# Designing an antibody Fv against a transglycosylase SLT domain

An arginine flanked by an isoleucine and an aspartate sits in a helix at this binding site, offering a positive charge, a long hydrocarbon stem and a backbone that can hydrogen-bond. It belongs to the target, a transglycosylase SLT domain-containing protein from Candidatus Sungbacteria, of which the sequence below may be one domain. All structures and outcomes here are model predictions, untested by experiment.

Target: MDVKEFAERTAREAGLRPDLIQNLIRCESEWKLDAKGDNGASYGILQFKAPTFALFSKKYGLEDLEIENPYHQIELASLMIRDGYIIHWKNCGKKLGLIK

Starting Fv: VH: QVQLQQSGAELVKPGASVKLSCKASGYTRYIPPSYWVKQRPGQGLEWIGEIDPRDGETNFNEKFKSKATLTVDKSSSTAYMQLSSLTSEDSAVYYCTRTLTFRYWGQGTLVTVSA VL: DIQMTQSPASLSVSVGETVTITCRASENIGNQLAWYQQKQGKSPQLLVYAVLLLPDGVPSRFSGSGSGTQYSLKINSLQSEDFGSYYCQHVDDDLSTFGGGTKLEIK

Binder residues are marked VH or VL, and unmarked residues are the target's. Numbering is sequential along each chain. Each trial is made on, and compared with, the best design so far.

## Trial 1

Q: Should VH p.Arg103His with VL p.Asp56Trp be considered a gain-of-binding variant?

A: Yes, a large gain is predicted, and both edits are kept. In CDR-H3, VH His103 still packs against Arg82 and now hydrogen-bonds to its backbone, where the arginine reached Ala14's. In CDR-L2, VL Trp56 retains the backbone bond to Gly15 and the contact with Pro18, and adds packing on Arg17. The broad indole plausibly covers this loop better, though the edits' contributions cannot be separated.

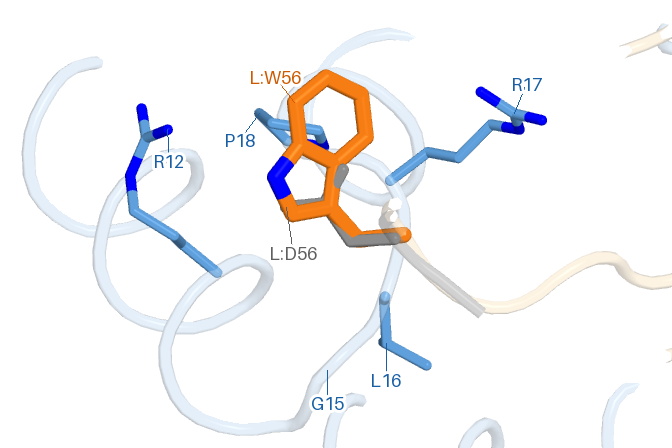
VL p.Asp56Trp with target Arg12 and Gly15 to Pro18, showing the old side chain in gray, the new in orange and the target's residues in blue. In every panel, a dashed line is a polar contact in that particular model; the text counts only contacts that most of the models share.

## Trial 2

Q: If VH p.Arg29Asp and VL p.Tyr49Asn were made, would binding to the target suffer?

A: Yes, it is predicted to suffer badly. VH Arg29 in CDR-H1 lies against Leu62 and forms salt bridges with Asp64 and Glu75; aspartate forfeits these and brings negative charge near Glu75. Framework VL Asn49 trades ring packing on Arg82 for hydrogen bonds to the Ile81 and Arg82 backbone. Both charge repulsion and lost packing could contribute.

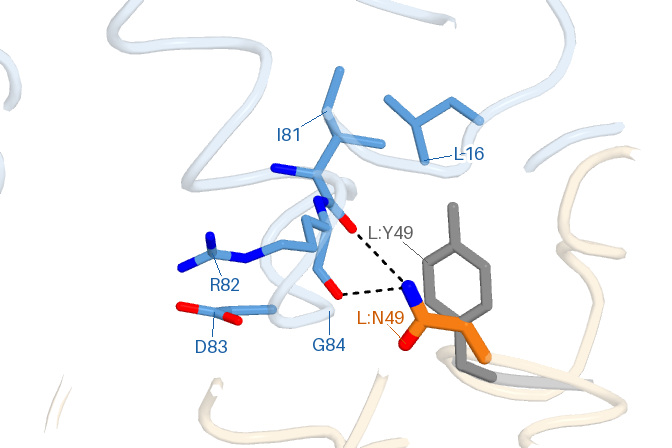
VL p.Tyr49Asn with target Leu16 and Ile81 to Gly84.

## Trial 3

Q: Is binding gained or reduced with VH p.Thr99Glu?

A: Gained, in the model, and the edit is carried forward. This CDR-H3 threonine only packs against Arg82, whereas glutamate forms a salt bridge with it. That attraction apparently outweighs the nearby like charge of Asp83. Elsewhere, VL Trp56 picks up Leu16, and VH Thr101 stops packing on Asp83.

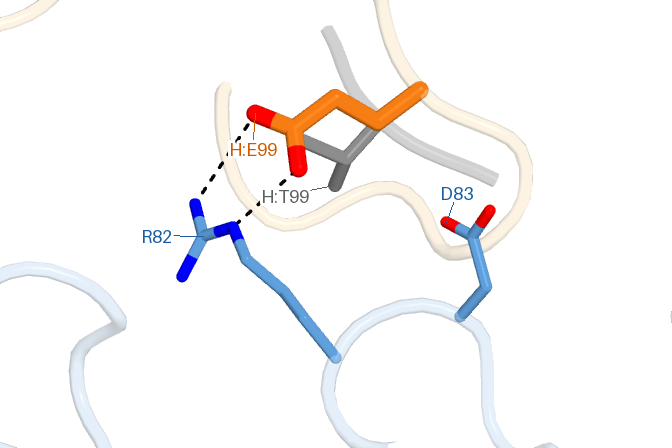
VH p.Thr99Glu with target Arg82 and Asp83.

## Trial 4

Q: Should VH p.Tyr30Met with VH p.Arg54Gln be considered a gain-of-binding variant?

A: No, it is predicted to lose much of its binding. Before the edits, VH Tyr30 in CDR-H1 rests on Tyr60 and Leu79, and VH Arg54 in CDR-H2 hydrogen-bonds to the Lys59 backbone. The variant cannot be placed reliably on the target, so its contacts are unknown and neither edit can be singled out.

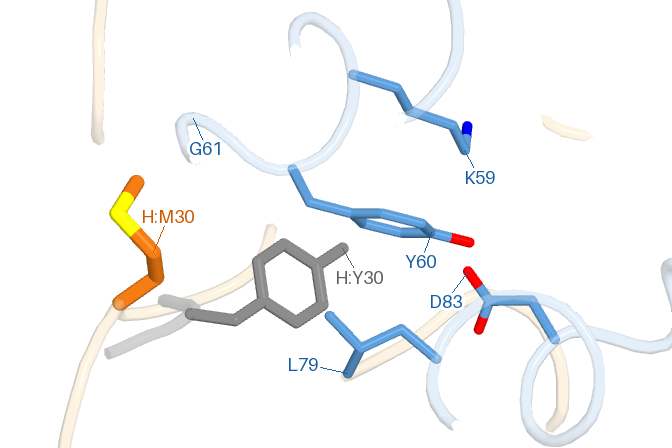
VH p.Tyr30Met, laid onto the earlier design's pose, with target Lys59, Tyr60, Gly61, Leu79 and Asp83.

## Trial 5

Q: If VH p.Tyr30Gly and VH p.Leu100Asp were made, would binding suffer?

A: Yes, a steep drop is expected. Glycine removes the ring that meets Tyr60 and Leu79, and aspartate replaces a CDR-H3 leucine lying against Asp83 and Tyr85. The binding orientation is again uncertain, so lost hydrophobic surface and repulsion from Asp83 are only possible explanations.

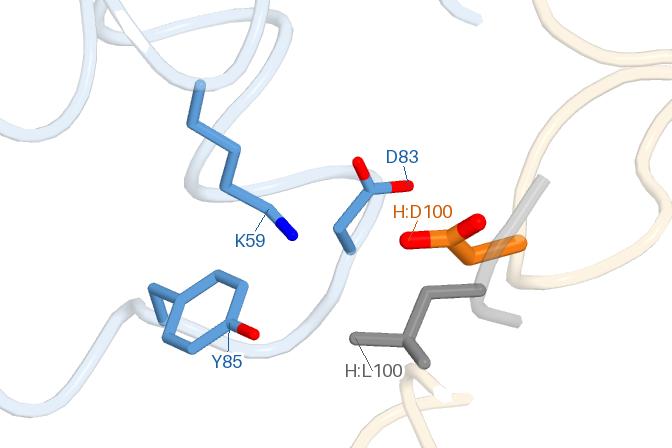
VH p.Leu100Asp with target Lys59, Asp83 and Tyr85.

## Trial 6

Q: Is binding gained or reduced with VL p.Tyr49Phe?

A: Gained, by prediction, and this becomes the best design so far. Without its hydroxyl, the ring stays on Arg82 and exchanges Gly84 for Leu16, while VL Asn31 gains a hydrogen bond to the Gly84 backbone. A nonpolar ring probably suits the surface offered by the leucine and the arginine's stem.

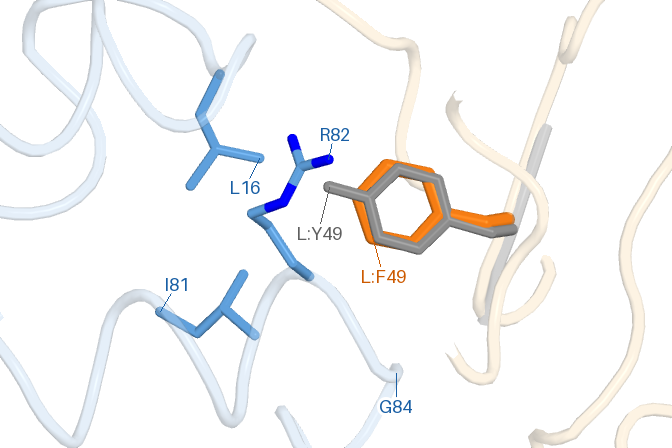
VL p.Tyr49Phe with target Leu16, Ile81, Arg82 and Gly84.

## Trial 7

Q: Should VH p.Thr101Pro with VL p.Trp56Asp be considered a gain-of-binding variant?

A: No, the computed loss is large. Proline, which cannot donate a hydrogen bond, touches Asp83 but loses VH Thr101's bond to the Arg82 backbone. VL Asp56 keeps Gly15, Leu16 and Pro18 but releases Arg17. VH Leu100 also stops packing on Asp83 and Tyr85, suggesting a wider disturbance of CDR-H3, though either edit may be costly.

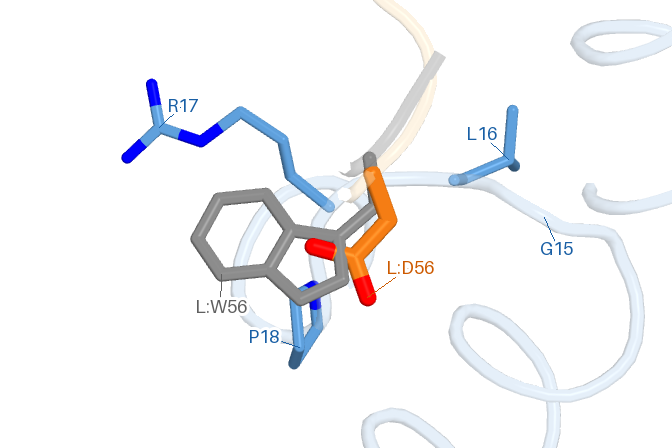
VL p.Trp56Asp with target Gly15, Leu16, Arg17 and Pro18.

## Trial 8

Q: If VL p.Gln32Arg were made, would binding suffer?

A: No, it is predicted to hold about steady, and the edit is not adopted. Neither side chain at this CDR-L1 position engages the target consistently, which probably explains the tolerance. VL Ala50 loses its contact with Gly84 at no evident cost.

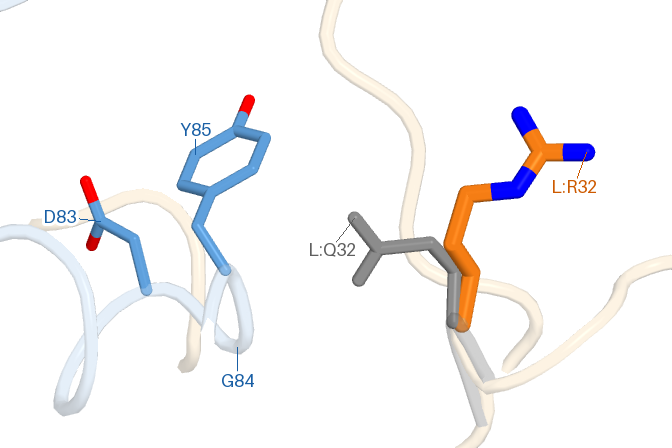
VL p.Gln32Arg with target Asp83, Gly84 and Tyr85.

## Trial 9

Q: Is binding gained or reduced with VH p.Arg54Trp and VL p.Leu52Arg?

A: Sharply reduced, in the model. VH Trp54 gives up the bond to the Lys59 backbone and finds no lasting replacement. In CDR-L2, VL Arg52 keeps Leu98 and Lys100 but loses Ile99; a charged side chain may fit this largely hydrophobic tail poorly. The bonds from VH Thr101 to Arg82 and VL Asn31 to Gly84 also disappear.

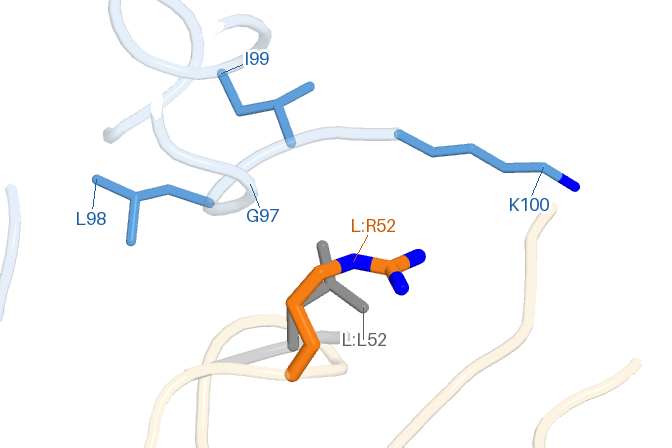
VL p.Leu52Arg with target Gly97, Leu98, Ile99 and Lys100.

## Trial 10

Q: Should VL p.Pro55Asn be considered a gain-of-binding variant?

A: No, it is expected to lose binding. Both residues merely graze Gly15, and VL Trp56 even gains packing there, so the contacts do not explain the loss. Proline's rigidity may help shape CDR-L2.

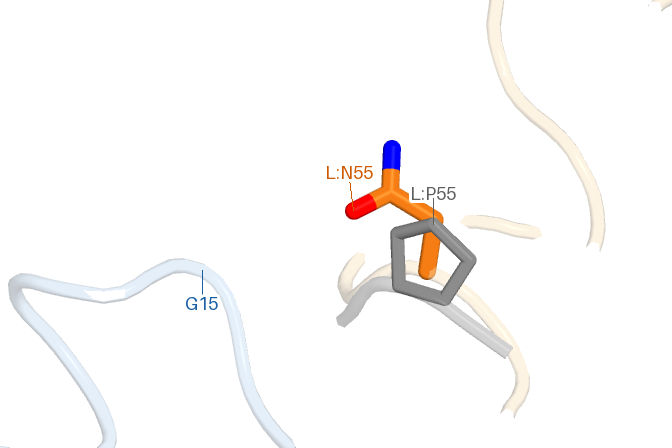
VL p.Pro55Asn with target Gly15.

## Trial 11

Q: If VH p.Leu100Phe were made, would binding suffer?

A: Yes, predicted binding falls heavily. Phenylalanine still touches Asp83 but loses the leucine's packing on Tyr85 and the hydrogen bond from its backbone to Asp83. VL Asn31 also lets go of Gly84. Both side chains are hydrophobic, so shape seems to matter, with a branched chain fitting better than a flat ring.

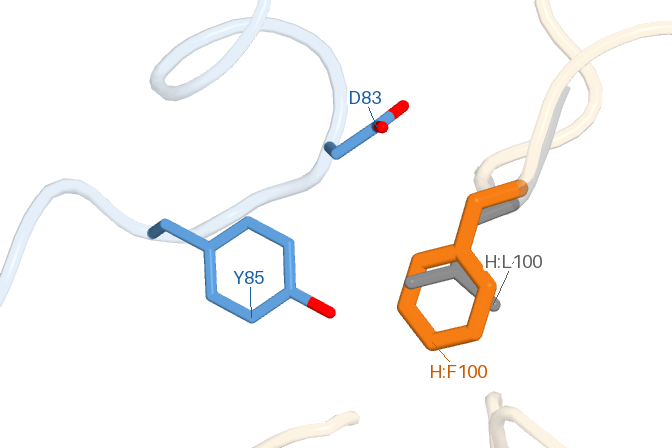
VH p.Leu100Phe with target Asp83 and Tyr85.

## Trial 12

Q: Is binding gained or reduced with VH p.His103Arg and VL p.Asp93Pro?

A: Neither; predicted binding is about unchanged, and the pair is not kept. VH Arg103 bonds to the Glu13 and Ala14 backbone instead of Arg82's, and sits near Arg82's like charge. In CDR-L3, VL Pro93 loses a salt bridge to Lys59 and a hydrogen bond to Tyr85. New packing by VH Glu99 on Arg82 and VH Thr101 on Asp83 may compensate.

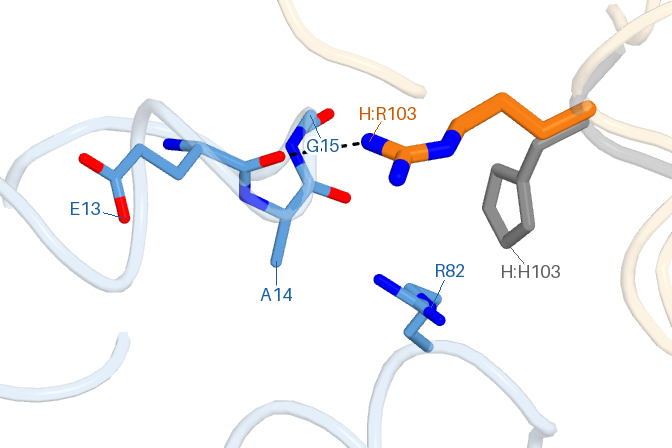
VH p.His103Arg with target Glu13, Ala14, Gly15 and Arg82.

## Trial 13

Q: Should VH p.His103Asp be considered a gain-of-binding variant?

A: No, a large loss is predicted. Despite its complementary charge, aspartate forms no stable contact, giving up histidine's packing and hydrogen bond at Arg82. VH Leu100 also loses Tyr85, and VL Asn31 and VL Ala50 lose Gly84. Aspartate may be too short, and its side chain cannot donate a bond to a backbone carbonyl as histidine and arginine can.

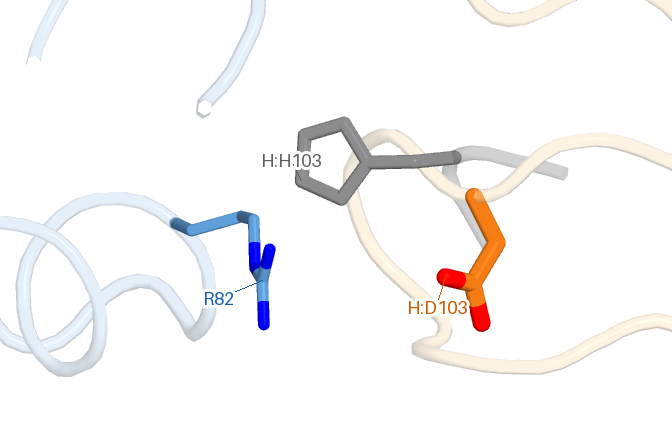
VH p.His103Asp with target Arg82.

## Trial 14

Q: If VH p.Tyr104Ile and VL p.Leu53Tyr were made, would binding suffer?

A: Yes, considerably, according to the model. VH position 104 only brushes Arg82 either way. VL Leu53 rests on Ile86 and Leu98; tyrosine keeps Leu98 but leaves Ile86 for Leu16, Leu20 and a bond to the Arg17 backbone. Meanwhile, VH Thr101 loses Arg82, and VL Asn31 and VL Ala50 lose Gly84. The larger ring may displace the binder, though the VH edit could also be responsible.

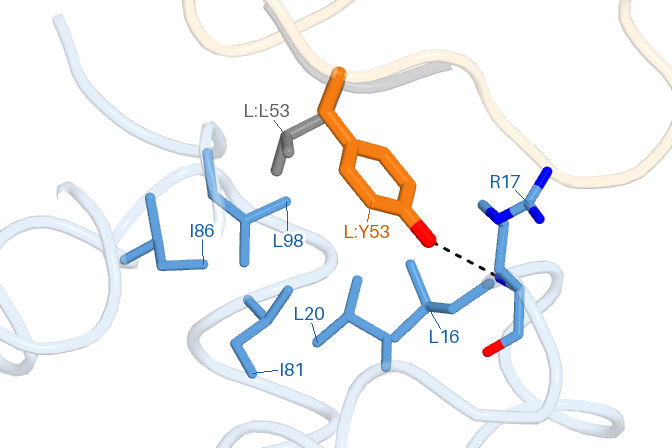
VL p.Leu53Tyr with target Leu16, Arg17, Leu20, Ile81, Ile86 and Leu98.

## Trial 15

Q: Is binding gained or reduced with VL p.Ala50Gly?

A: Reduced, by prediction. Alanine's methyl group sits against Gly84, and glycine leaves nothing to touch it. Since that contact vanishes harmlessly in trial 8, added flexibility in CDR-L2 may also matter.

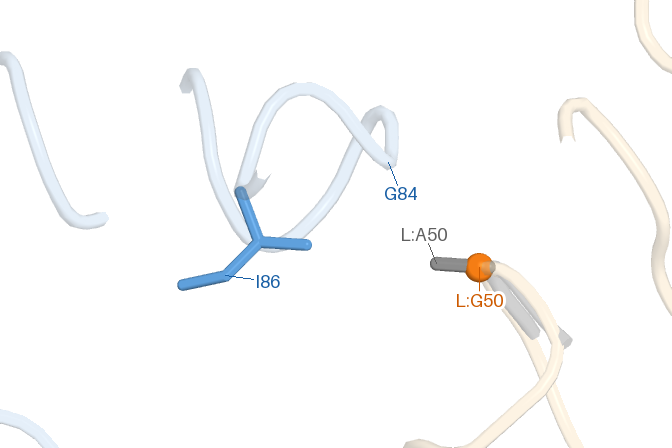
VL p.Ala50Gly with target Gly84 and Ile86.

## Trial 16

Q: Should VH p.Thr101Arg be considered a gain-of-binding variant?

A: No, modelled binding weakens. Arginine packs on Asp83 and bonds to its backbone without forming a salt bridge. The threonine's bond to the Arg82 backbone goes, as does VL Ala50's contact with Gly84. A compact polar residue appears to fit better.

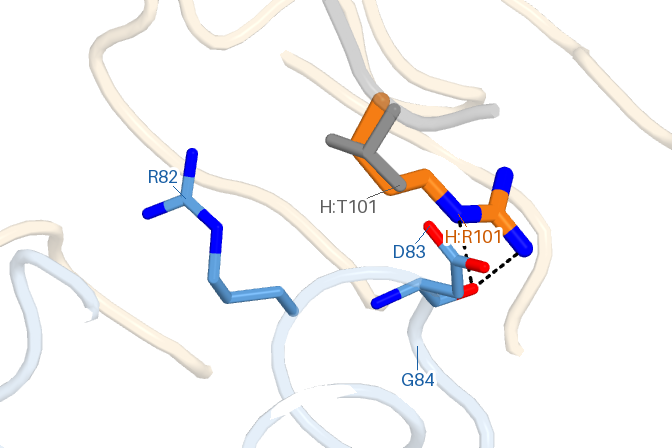
VH p.Thr101Arg with target Arg82, Asp83 and Gly84.

## Trial 17

Q: If VH p.Leu100His and VH p.Thr101Asp were made, would binding suffer?

A: Yes, it is expected to suffer. VH His100 packs on Asp83 and bonds to its backbone but loses Tyr85. VH Asp101 drops the Arg82 backbone bond and only skims the surface. New hydrogen bonds from VH His103 and VH Tyr104 to Arg82 apparently do not make up the difference.

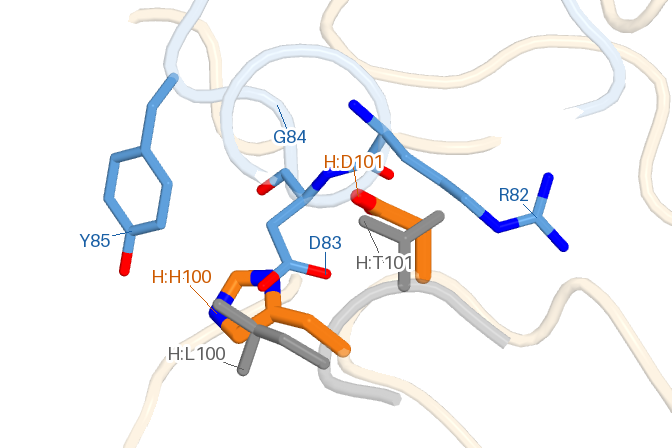
VH p.Leu100His and VH p.Thr101Asp with target Arg82, Asp83, Gly84 and Tyr85.

## What this target wants

The best design overall is that of trial 6, combining VH p.Thr99Glu, VH p.His103Arg's reverse edit p.Arg103His, VL p.Tyr49Phe and VL p.Asp56Trp. It is predicted to bind far better than the starting Fv, with a confidently modelled interface.

Final Fv: VH: QVQLQQSGAELVKPGASVKLSCKASGYTRYIPPSYWVKQRPGQGLEWIGEIDPRDGETNFNEKFKSKATLTVDKSSSTAYMQLSSLTSEDSAVYYCTRELTFHYWGQGTLVTVSA VL: DIQMTQSPASLSVSVGETVTITCRASENIGNQLAWYQQKQGKSPQLLVFAVLLLPWGVPSRFSGSGSGTQYSLKINSLQSEDFGSYYCQHVDDDLSTFGGGTKLEIK

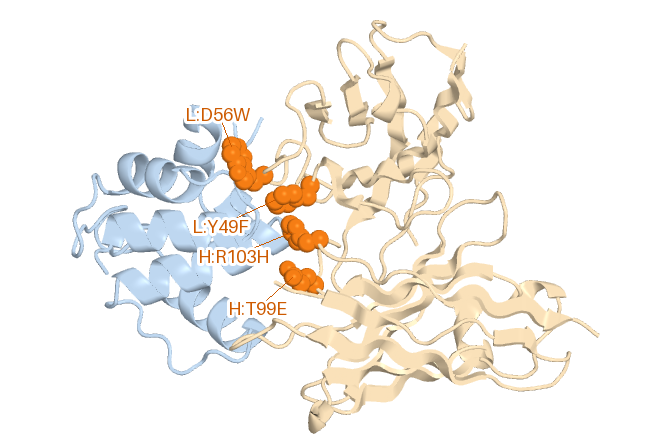
The whole final complex, with the target in pale blue, the binder in pale orange and the side chains that differ from the start as orange spheres.

The predictions favor surrounding Arg82 with an acid at VH 99, a nonpolar ring at VL 49, a compact hydrogen-bonding threonine at VH 101 and histidine, or possibly arginine, at VH 103. They also favor leucine at VH 100 against Asp83 and Tyr85, alanine at VL 50 and proline at VL 55.

Evidence from paired edits is less certain, but supports VL Trp56 on the Gly15 to Pro18 loop, VL Leu52 and VL Leu53 on the hydrophobic tail, VH Arg29 at Asp64 and Glu75, VH Tyr30 on Tyr60 and Leu79, and VH Arg54 at the Lys59 backbone. VL 32, and perhaps VL 93, tolerate change.

The predictions argue against aspartate at VH 103, rings at VH 100, acids facing Glu75, and edits that gain new contacts while sacrificing the backbone hydrogen bonds around Arg82 and Gly84.